Designing a nanobody against a nematode galectin

The target is a galectin, a sugar-binding protein, from Strongyloidea; the sequence may cover just one domain. The site we follow combines strands bearing asparagines and arginines with loops bearing a tryptophan and charged residues.

Target sequence: MKLSRLSLRFNINLLKKNGDIALHLNPRFNEKGKGFICGKGKPGCVIRNSLVNGEWGNEEREGKNPFEKGVGFDLEIKNEEYAFQIFVNGERFASYAHRIDPREVGGLQIQGDIELTGIQLVGN

Starting nanobody: EVKLVESGGGLVQPGGSLRLSCAASGSTLSLYEMGWYRQTPGKQRDLVADISPGSITDYGDSVKGRFTISRDNTKNTVYLQMNSLKPEDTAVYYCYGENIGFNEYWGQGTQVTVSS

Predicted starting complex, target first:
Amino acid sequence: MKLSRLSLRFNINLLKKNGDIALHLNPRFNEKGKGFICGKGKPGCVIRNSLVNGEWGNEEREGKNPFEKGVGFDLEIKNEEYAFQIFVNGERFASYAHRIDPREVGGLQIQGDIELTGIQLVGN
Amino acid sequence: EVKLVESGGGLVQPGGSLRLSCAASGSTLSLYEMGWYRQTPGKQRDLVADISPGSITDYGDSVKGRFTISRDNTKNTVYLQMNSLKPEDTAVYYCYGENIGFNEYWGQGTQVTVSS
Repeated sequence: MKLSRLSLRFNINLLKKNGDIALHLNPRFNEKGKGFICGKGKPGCVIRNSLVNGEWGNEEREGKNPFEKGVGFDLEIKNEEYAFQIFVNGERFASYAHRIDPREVGGLQIQGDIELTGIQLVGN
Repeated sequence: EVKLVESGGGLVQPGGSLRLSCAASGSTLSLYEMGWYRQTPGKQRDLVADISPGSITDYGDSVKGRFTISRDNTKNTVYLQMNSLKPEDTAVYYCYGENIGFNEYWGQGTQVTVSS
């Protein structure tokens, strides 16, 4: 028998060609009686991590989850010299210090139960 | 195909200990969210413990302080150390895994019985 979780989870992965992940951005929602991912009593969290040479680093989970189940959003990830700057609905959510040389990022992967209505890649 | 196989269940007296193992084949568990669930007849599976890809752990209130989840990525295996077992811990214990693409995988279950 399989137990399915509710489907408002997604991730955004900024990838190197070798399959490493410079930024794994993973919003999650706790379900009543179903999970402990974000701690008891929290409605959810946004997990940030990197996959470096095939290994996960330390998770960053701080900050209030700016995403709401079933609610559309605008997500911006600015690739700055020392960090990715992450904005949700025009407001800064988090800064994520680079663990992989940001010049080696060459791919974007979006996974999960979301409807993508627009995407813009802006270069300098 | 990913397969998860539990072992280590059995009959134990109250106050005893067991260690469950969940061995994986077909994929590398280091990329997975992993967990242990338990189920008694007629009830839904309850989450007992989980461990993130970055090895952050969490536990249900009824087992916190008594159970410890861990992983050994070199053996592609996740463990649940169960100490100070109580009759209420009697259940079928299932290993659970979820990859970053949200594909869910379950083991076959292993019976744990805590009885005098």

Numbering is sequential along each chain, and every mutation is the nanobody's. All structures and effects here are model predictions, untested by experiment. Each variant is compared with the parent sequence, the best design so far.

1. We begin with phenylalanine in place of Tyr59 (CDR2) and histidine in place of Phe102 (CDR3). The parent has no reliable pose, so their contacts are unknown. Predicted binding is weaker, and the parent stays. The variant's pose is also too uncertain to explain why.

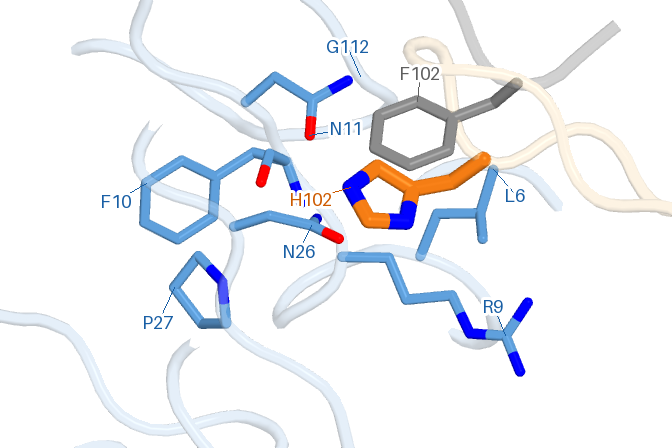
Histidine in place of Phe102 near target Arg9, Phe10 and Asn11, with old side chains gray, new ones orange and target residues blue. In every panel, a dashed line is a polar contact in that particular model; the discussion ignores those that don't recur across predictions.

2. Next come glycine in place of Ser52 (CDR2) and aspartate in place of Tyr96 (CDR3), again without known contacts. Predicted binding is essentially unchanged, so we keep the parent. The pose remains unresolved.

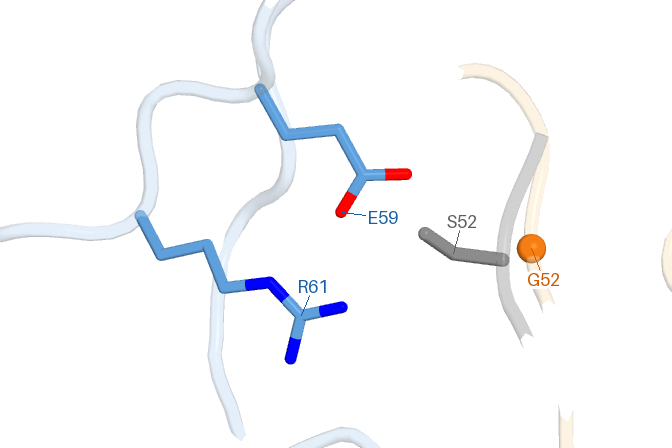
Glycine in place of Ser52, with target Glu59 and Arg61.

3. Now take glycine in place of Pro53 (CDR2) and serine in place of Gly101 (CDR3), both still unplaced. This is predicted to improve binding, and both carry forward. A pose emerges: Gly53 grazes target Trp56 and Glu59, and Ser101 hydrogen-bonds to target Gln111. Reduced bulk and a new hydroxyl may each contribute.

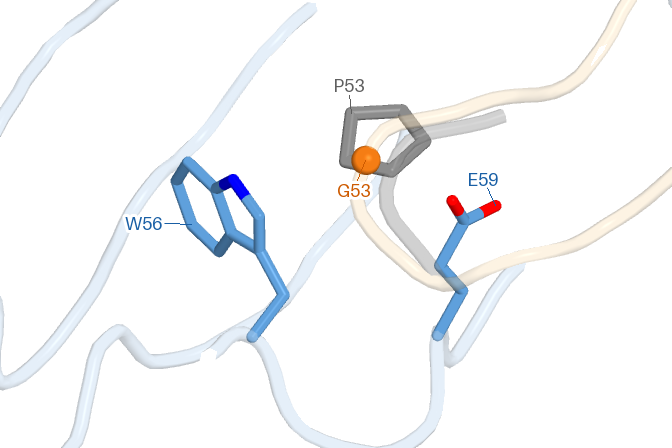
Glycine in place of Pro53, with target Trp56 and Glu59.

4. We put aspartate in place of Glu33 (CDR1), threonine in place of Ser52 and valine in place of Ile56 (CDR2). The old residues respectively pair with target Arg28, hydrogen-bond to target Glu59, and rest against target Glu59 and Arg61. The predicted effect is positive, and all are kept. Those contacts persist, while Asp33 also reaches target Arg9 and Thr52 meets target Ile37, plausibly through its added methyl group.

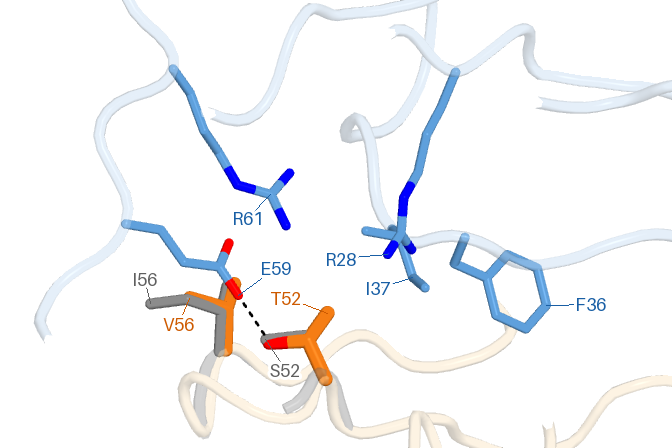
Threonine in place of Ser52 and valine in place of Ile56, with target Ile37, Glu59 and Arg61.

5. In CDR3, try proline in place of Glu98, which salt-bridges target Arg9, and aspartate in place of Ser101, which hydrogen-bonds to target Gln111. We get a large predicted loss and discard both. These bonds disappear, as does the one from nanobody Ile100's backbone to target Asn11, suggesting a loosened loop.

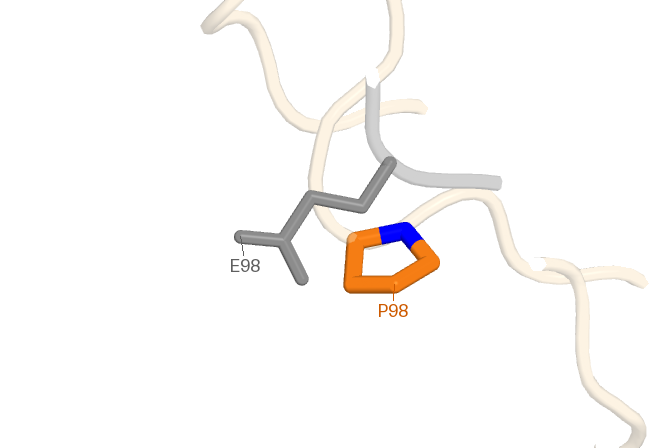
Proline in place of Glu98, with the old binder overlaid on the new pose and no target residue close enough to draw.

6. In CDR1, we put valine in place of Leu29, which lacks a steady contact, and asparagine in place of Ser30, which brushes target Gly54 and Trp56. Predicted binding is stronger, giving a new parent. Val29 meets target Leu51, and Asn30 grazes target Ile21 and Leu51. The benefit may be indirect: nanobody Tyr32 now lies against target Trp56 and hydrogen-bonds to target Asn49 and Glu59.

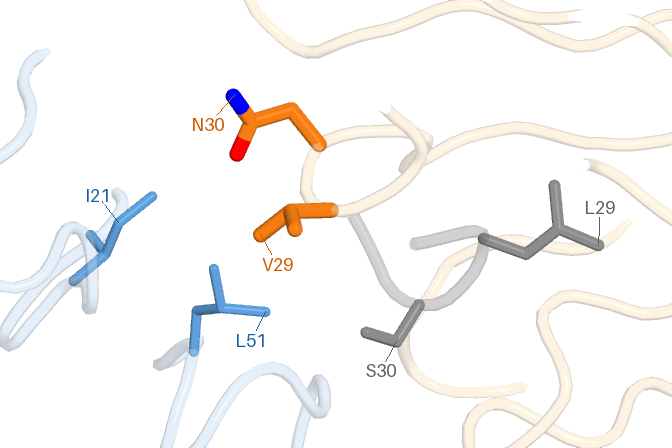
Valine in place of Leu29 and asparagine in place of Ser30 near target Ile21 and Leu51, with the old binder overlaid on the new pose.

7. Consider proline in place of Gly53, which lightly touches target Asn49, Trp56 and Gly57. This is expected to hurt badly, so glycine stays. Proline presses on target Trp56, the pose moves, and nanobody Tyr32 loses its hydrogen bonds. The ring may be too bulky or rigid here.

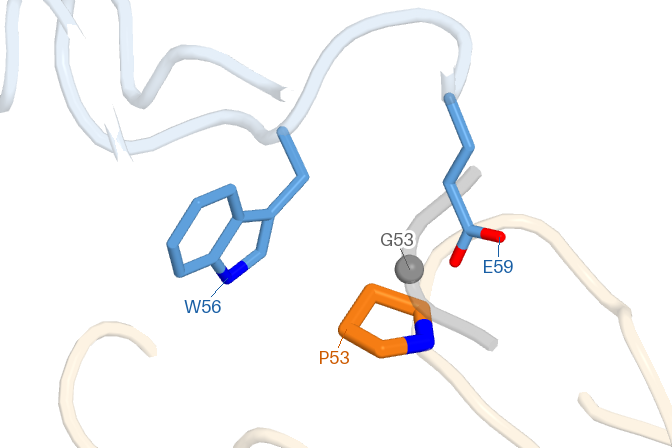
Proline in place of Gly53, with target Trp56 and Glu59.

8. Here we have leucine in place of Val29, glutamate in place of Asp33 and proline in place of Gly53. The old residues meet target Leu51, Arg28 and Trp56, respectively. Predicted binding is far weaker, and the parent stands. No reliable pose remains; given the previous variant, proline could explain much of the loss.

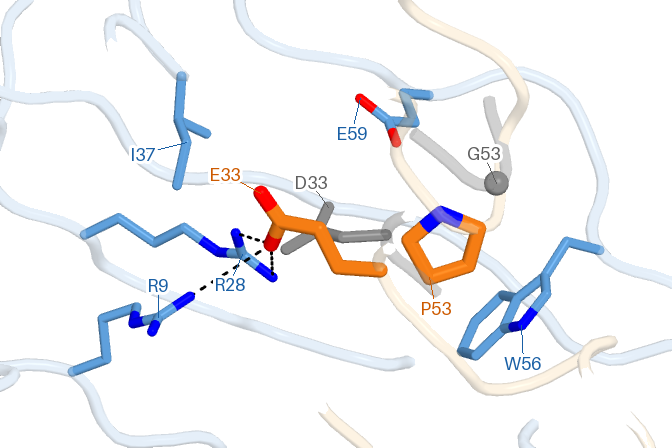
Glutamate in place of Asp33 and proline in place of Gly53, with target Arg9, Arg28 and Trp56.

9. Take serine in place of Asp58 (CDR2), which lies against target Ile37, and valine in place of Glu104 (CDR3), which salt-bridges target Lys34. The predicted effect is neutral, and neither is kept. Val104 loses that bridge, but Ser58 adds target Phe36 and nanobody Asp33 picks up target Arg9, perhaps compensating.

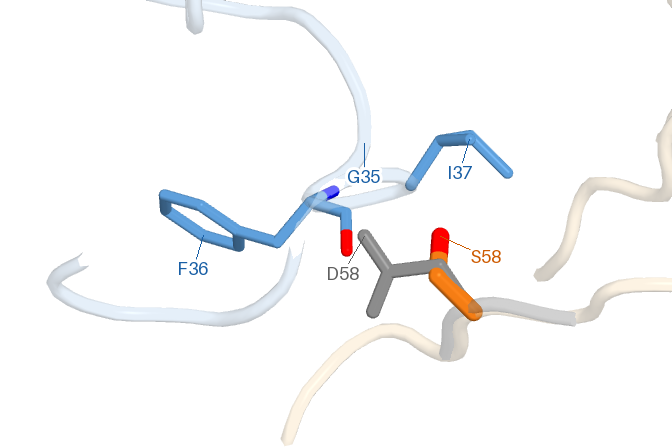
Serine in place of Asp58, with target Gly35, Phe36 and Ile37.

10. Now comes valine in place of Gly53, beside target Trp56, with leucine in place of Phe102, which covers target Arg9, Phe10, Gln111 and Gly112. The pair is predicted to impair binding severely and is dropped. Leu102 retains only target Arg9 and Gln111. Val53 presses on target Trp56, the pose moves and nanobody Tyr32 loses its hydrogen bonds, again suggesting crowding.

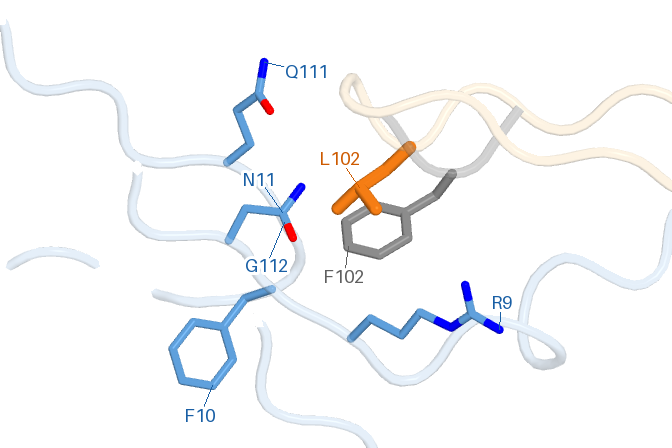
Leucine in place of Phe102, with target Arg9, Phe10, Gln111 and Gly112.

11. We try isoleucine in place of Val29, against target Leu51, and glycine in place of Ser101, bonded to target Gln111. The result is a predicted loss, so the parent stays. Both interactions fade. Nanobody Asn30 gains hydrogen bonds to target Gly54 and Trp56, apparently too little to offset those that nanobody Tyr32 also loses.

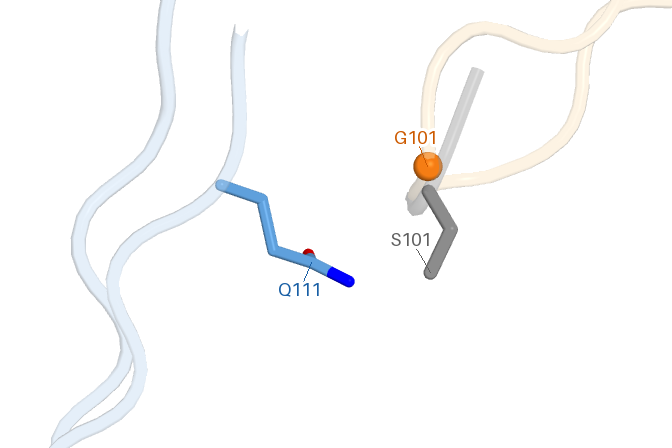
Glycine in place of Ser101, with target Gln111.

12. Next is isoleucine in place of Thr28, a CDR1 residue without steady target contact. It is expected to help, and carries forward. Ile28 makes no lasting contact either, so the effect is probably indirect: nanobody Val29's backbone now hydrogen-bonds to target Trp56, and nanobody Lys64 no longer sits near the like-charged target Lys40.

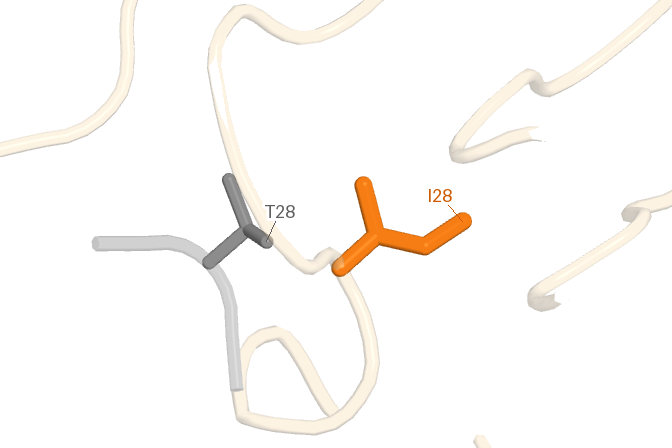
Isoleucine in place of Thr28, with the old binder overlaid on the new pose and no target residue close enough to draw.

13. We combine tyrosine in place of Val29, leucine in place of Asp58 and valine in place of Ile100 (CDR3). Val29's backbone bonds to target Trp56, Asp58 touches target Phe36 and Ile37, and Ile100 rests on target His24 while its backbone bonds to target Asn11 and Gln111. The predicted effect is strongly negative; none is kept. Each new residue finds packing, but their backbone bonds to target Trp56 and Gln111 are gone, as is nanobody Asp61's bridge to target Lys40. Packing seems a poor substitute.

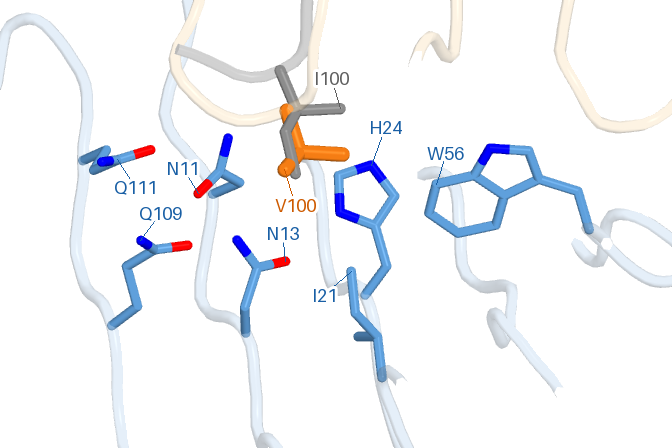
Valine in place of Ile100, with target Asn11, His24, Trp56 and Gln111.

14. Try asparagine in place of Gly53, histidine in place of Ile100 and arginine in place of Glu104. The old residues meet target Trp56, His24 and Lys34, respectively. Predicted binding falls sharply, and the parent remains. Asn53 and His100 both lean on target Trp56, and His100 loses target His24 and Gln111. Arg104 finds no partner, perhaps repelled by target Lys34.

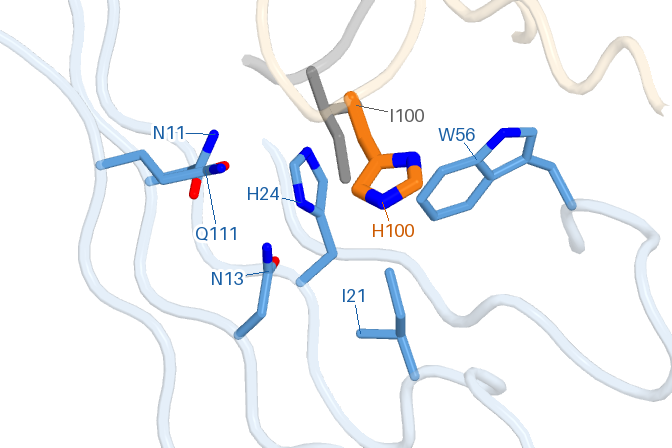
Histidine in place of Ile100, with target Asn11, His24, Trp56 and Gln111.

15. Take asparagine in place of Asp50 (CDR2), valine in place of Ile100 and isoleucine in place of Phe102. Asp50 rests against target Ile37, and the other two share target Gln111. These are predicted to impair binding and are dropped. Asn50 only grazes target Ile37, and both CDR3 replacements lose target Gln111, which their new contacts apparently cannot offset.

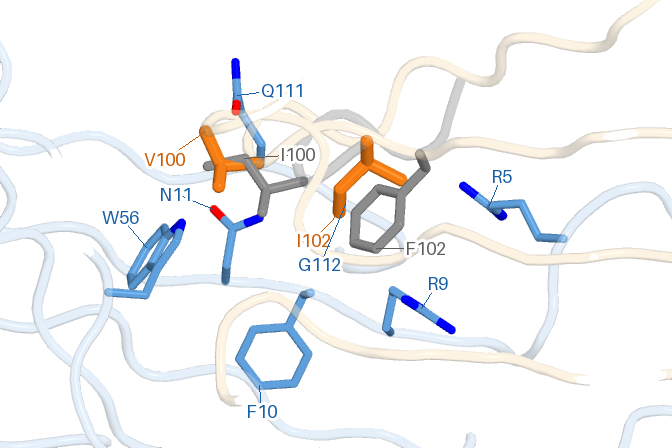
Valine in place of Ile100 and isoleucine in place of Phe102, with target Arg9, Asn11 and Gln111.

16. Now we have alanine in place of Val56, against target Glu59 and Arg61, and leucine in place of Phe102, over target Arg9, Phe10, Gln111 and Gly112. Predicted binding is weaker, so both originals stay. Ala56 touches target Phe36 instead, Leu102 keeps only target Arg9 and Gly112, and nanobody Ile100 loses its bond to target Gln111. The smaller side chains probably fill the site less well.

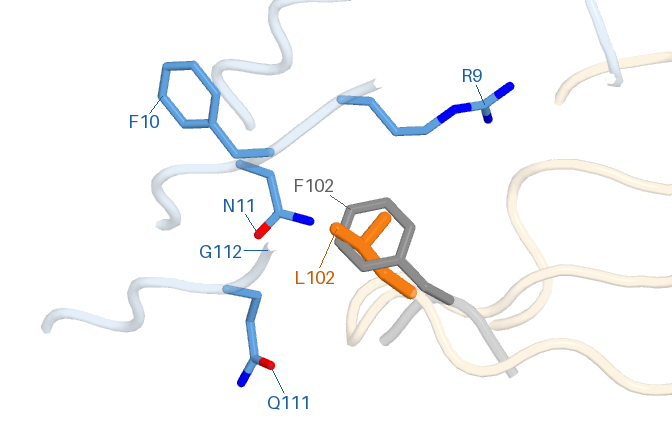
Leucine in place of Phe102, with target Arg9, Phe10, Gln111 and Gly112.

17. Consider tyrosine in place of Gly53, grazing target Trp56, and threonine in place of Asp58, against target Phe36 and Ile37. A large predicted loss leaves the parent unchanged. Thr58 moves to target Lys34, while Tyr53 lies against target Trp56, possibly displacing nanobody Val29, whose backbone bond disappears.

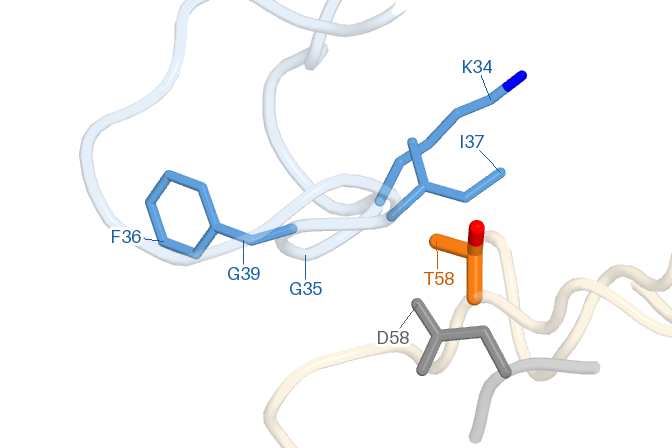
Threonine in place of Asp58, with target Lys34, Phe36 and Ile37.

18. We put glycine in place of Tyr32, which engages target Asn49, Trp56 and Glu59, and leucine in place of Ser101, bonded to target Gln111. This is expected to hurt greatly, and neither is kept. Gly32 merely brushes target Trp56. Leu101 bonds to target Gln111 through its backbone, but nanobody Ile100 no longer does. Losing tyrosine's ring and hydroxyl is a likely contributor.

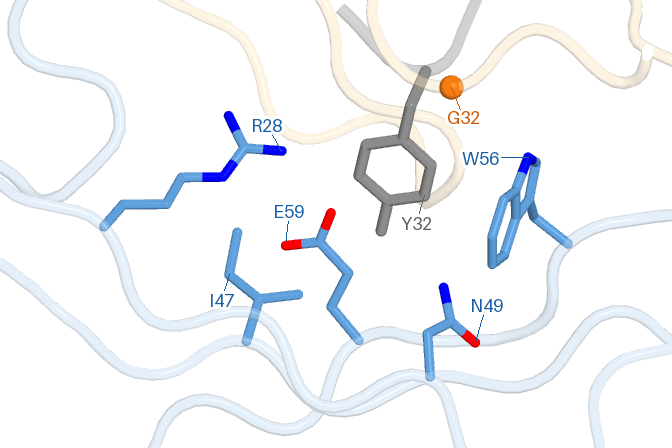
Glycine in place of Tyr32, with target Asn49, Trp56 and Glu59.

19. Here is phenylalanine in place of Gly53, which just touches target Trp56. Predicted binding is much weaker, so glycine remains. The ring lies against target Trp56, but nanobody Val29, Val56 and Asp58 lose contacts. Every side chain tried here accompanies a large predicted loss, suggesting too little room or a backbone shape that needs glycine.

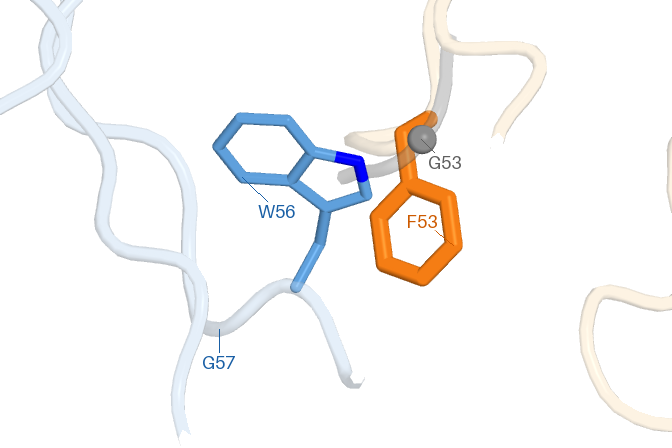
Phenylalanine in place of Gly53, with target Trp56 and Gly57.

The best design is variant 12, which carries the mutations of variants 3, 4, 6 and 12. Its modelled interface is confident, and its predicted binding is far stronger than the starting nanobody's.

Final nanobody: EVKLVESGGGLVQPGGSLRLSCAASGSIVNLYDMGWYRQTPGKQRDLVADITGGSVTDYGDSVKGRFTISRDNTKNTVYLQMNSLKPEDTAVYYCYGENISFNEYWGQGTQVTVSS

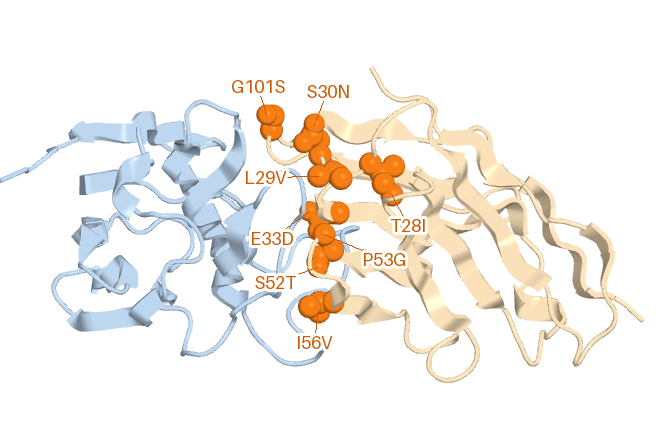
The final complex, with the target pale blue, the nanobody pale orange and side chains that differ from the start as orange spheres.

So what does this galectin want? Around target Trp56, the predictions favor glycine at nanobody position 53 and tyrosine at 32, whose hydroxyl can reach target Asn49 and Glu59. They favor Ile28 beside a compact Val29, and modest branched side chains, Thr52 and Val56, against target Ile37, Glu59 and Arg61.

In CDR3, they favor isoleucine at 100 against target His24, a small hydroxyl at 101 for target Gln111, and an aromatic ring at 102 over target Arg9 and Phe10. Acidic nanobody residues Asp33, Asp61 and Glu98 complement target Arg28, Lys40 and Arg9, while Glu104's bridge to target Lys34 seems more dispensable. Most of these preferences rest on combined mutations and remain tentative. The predictions argue most clearly against adding a side chain at 53, and more broadly against trading the hydrogen bonds of CDR1 and CDR3 for extra packing.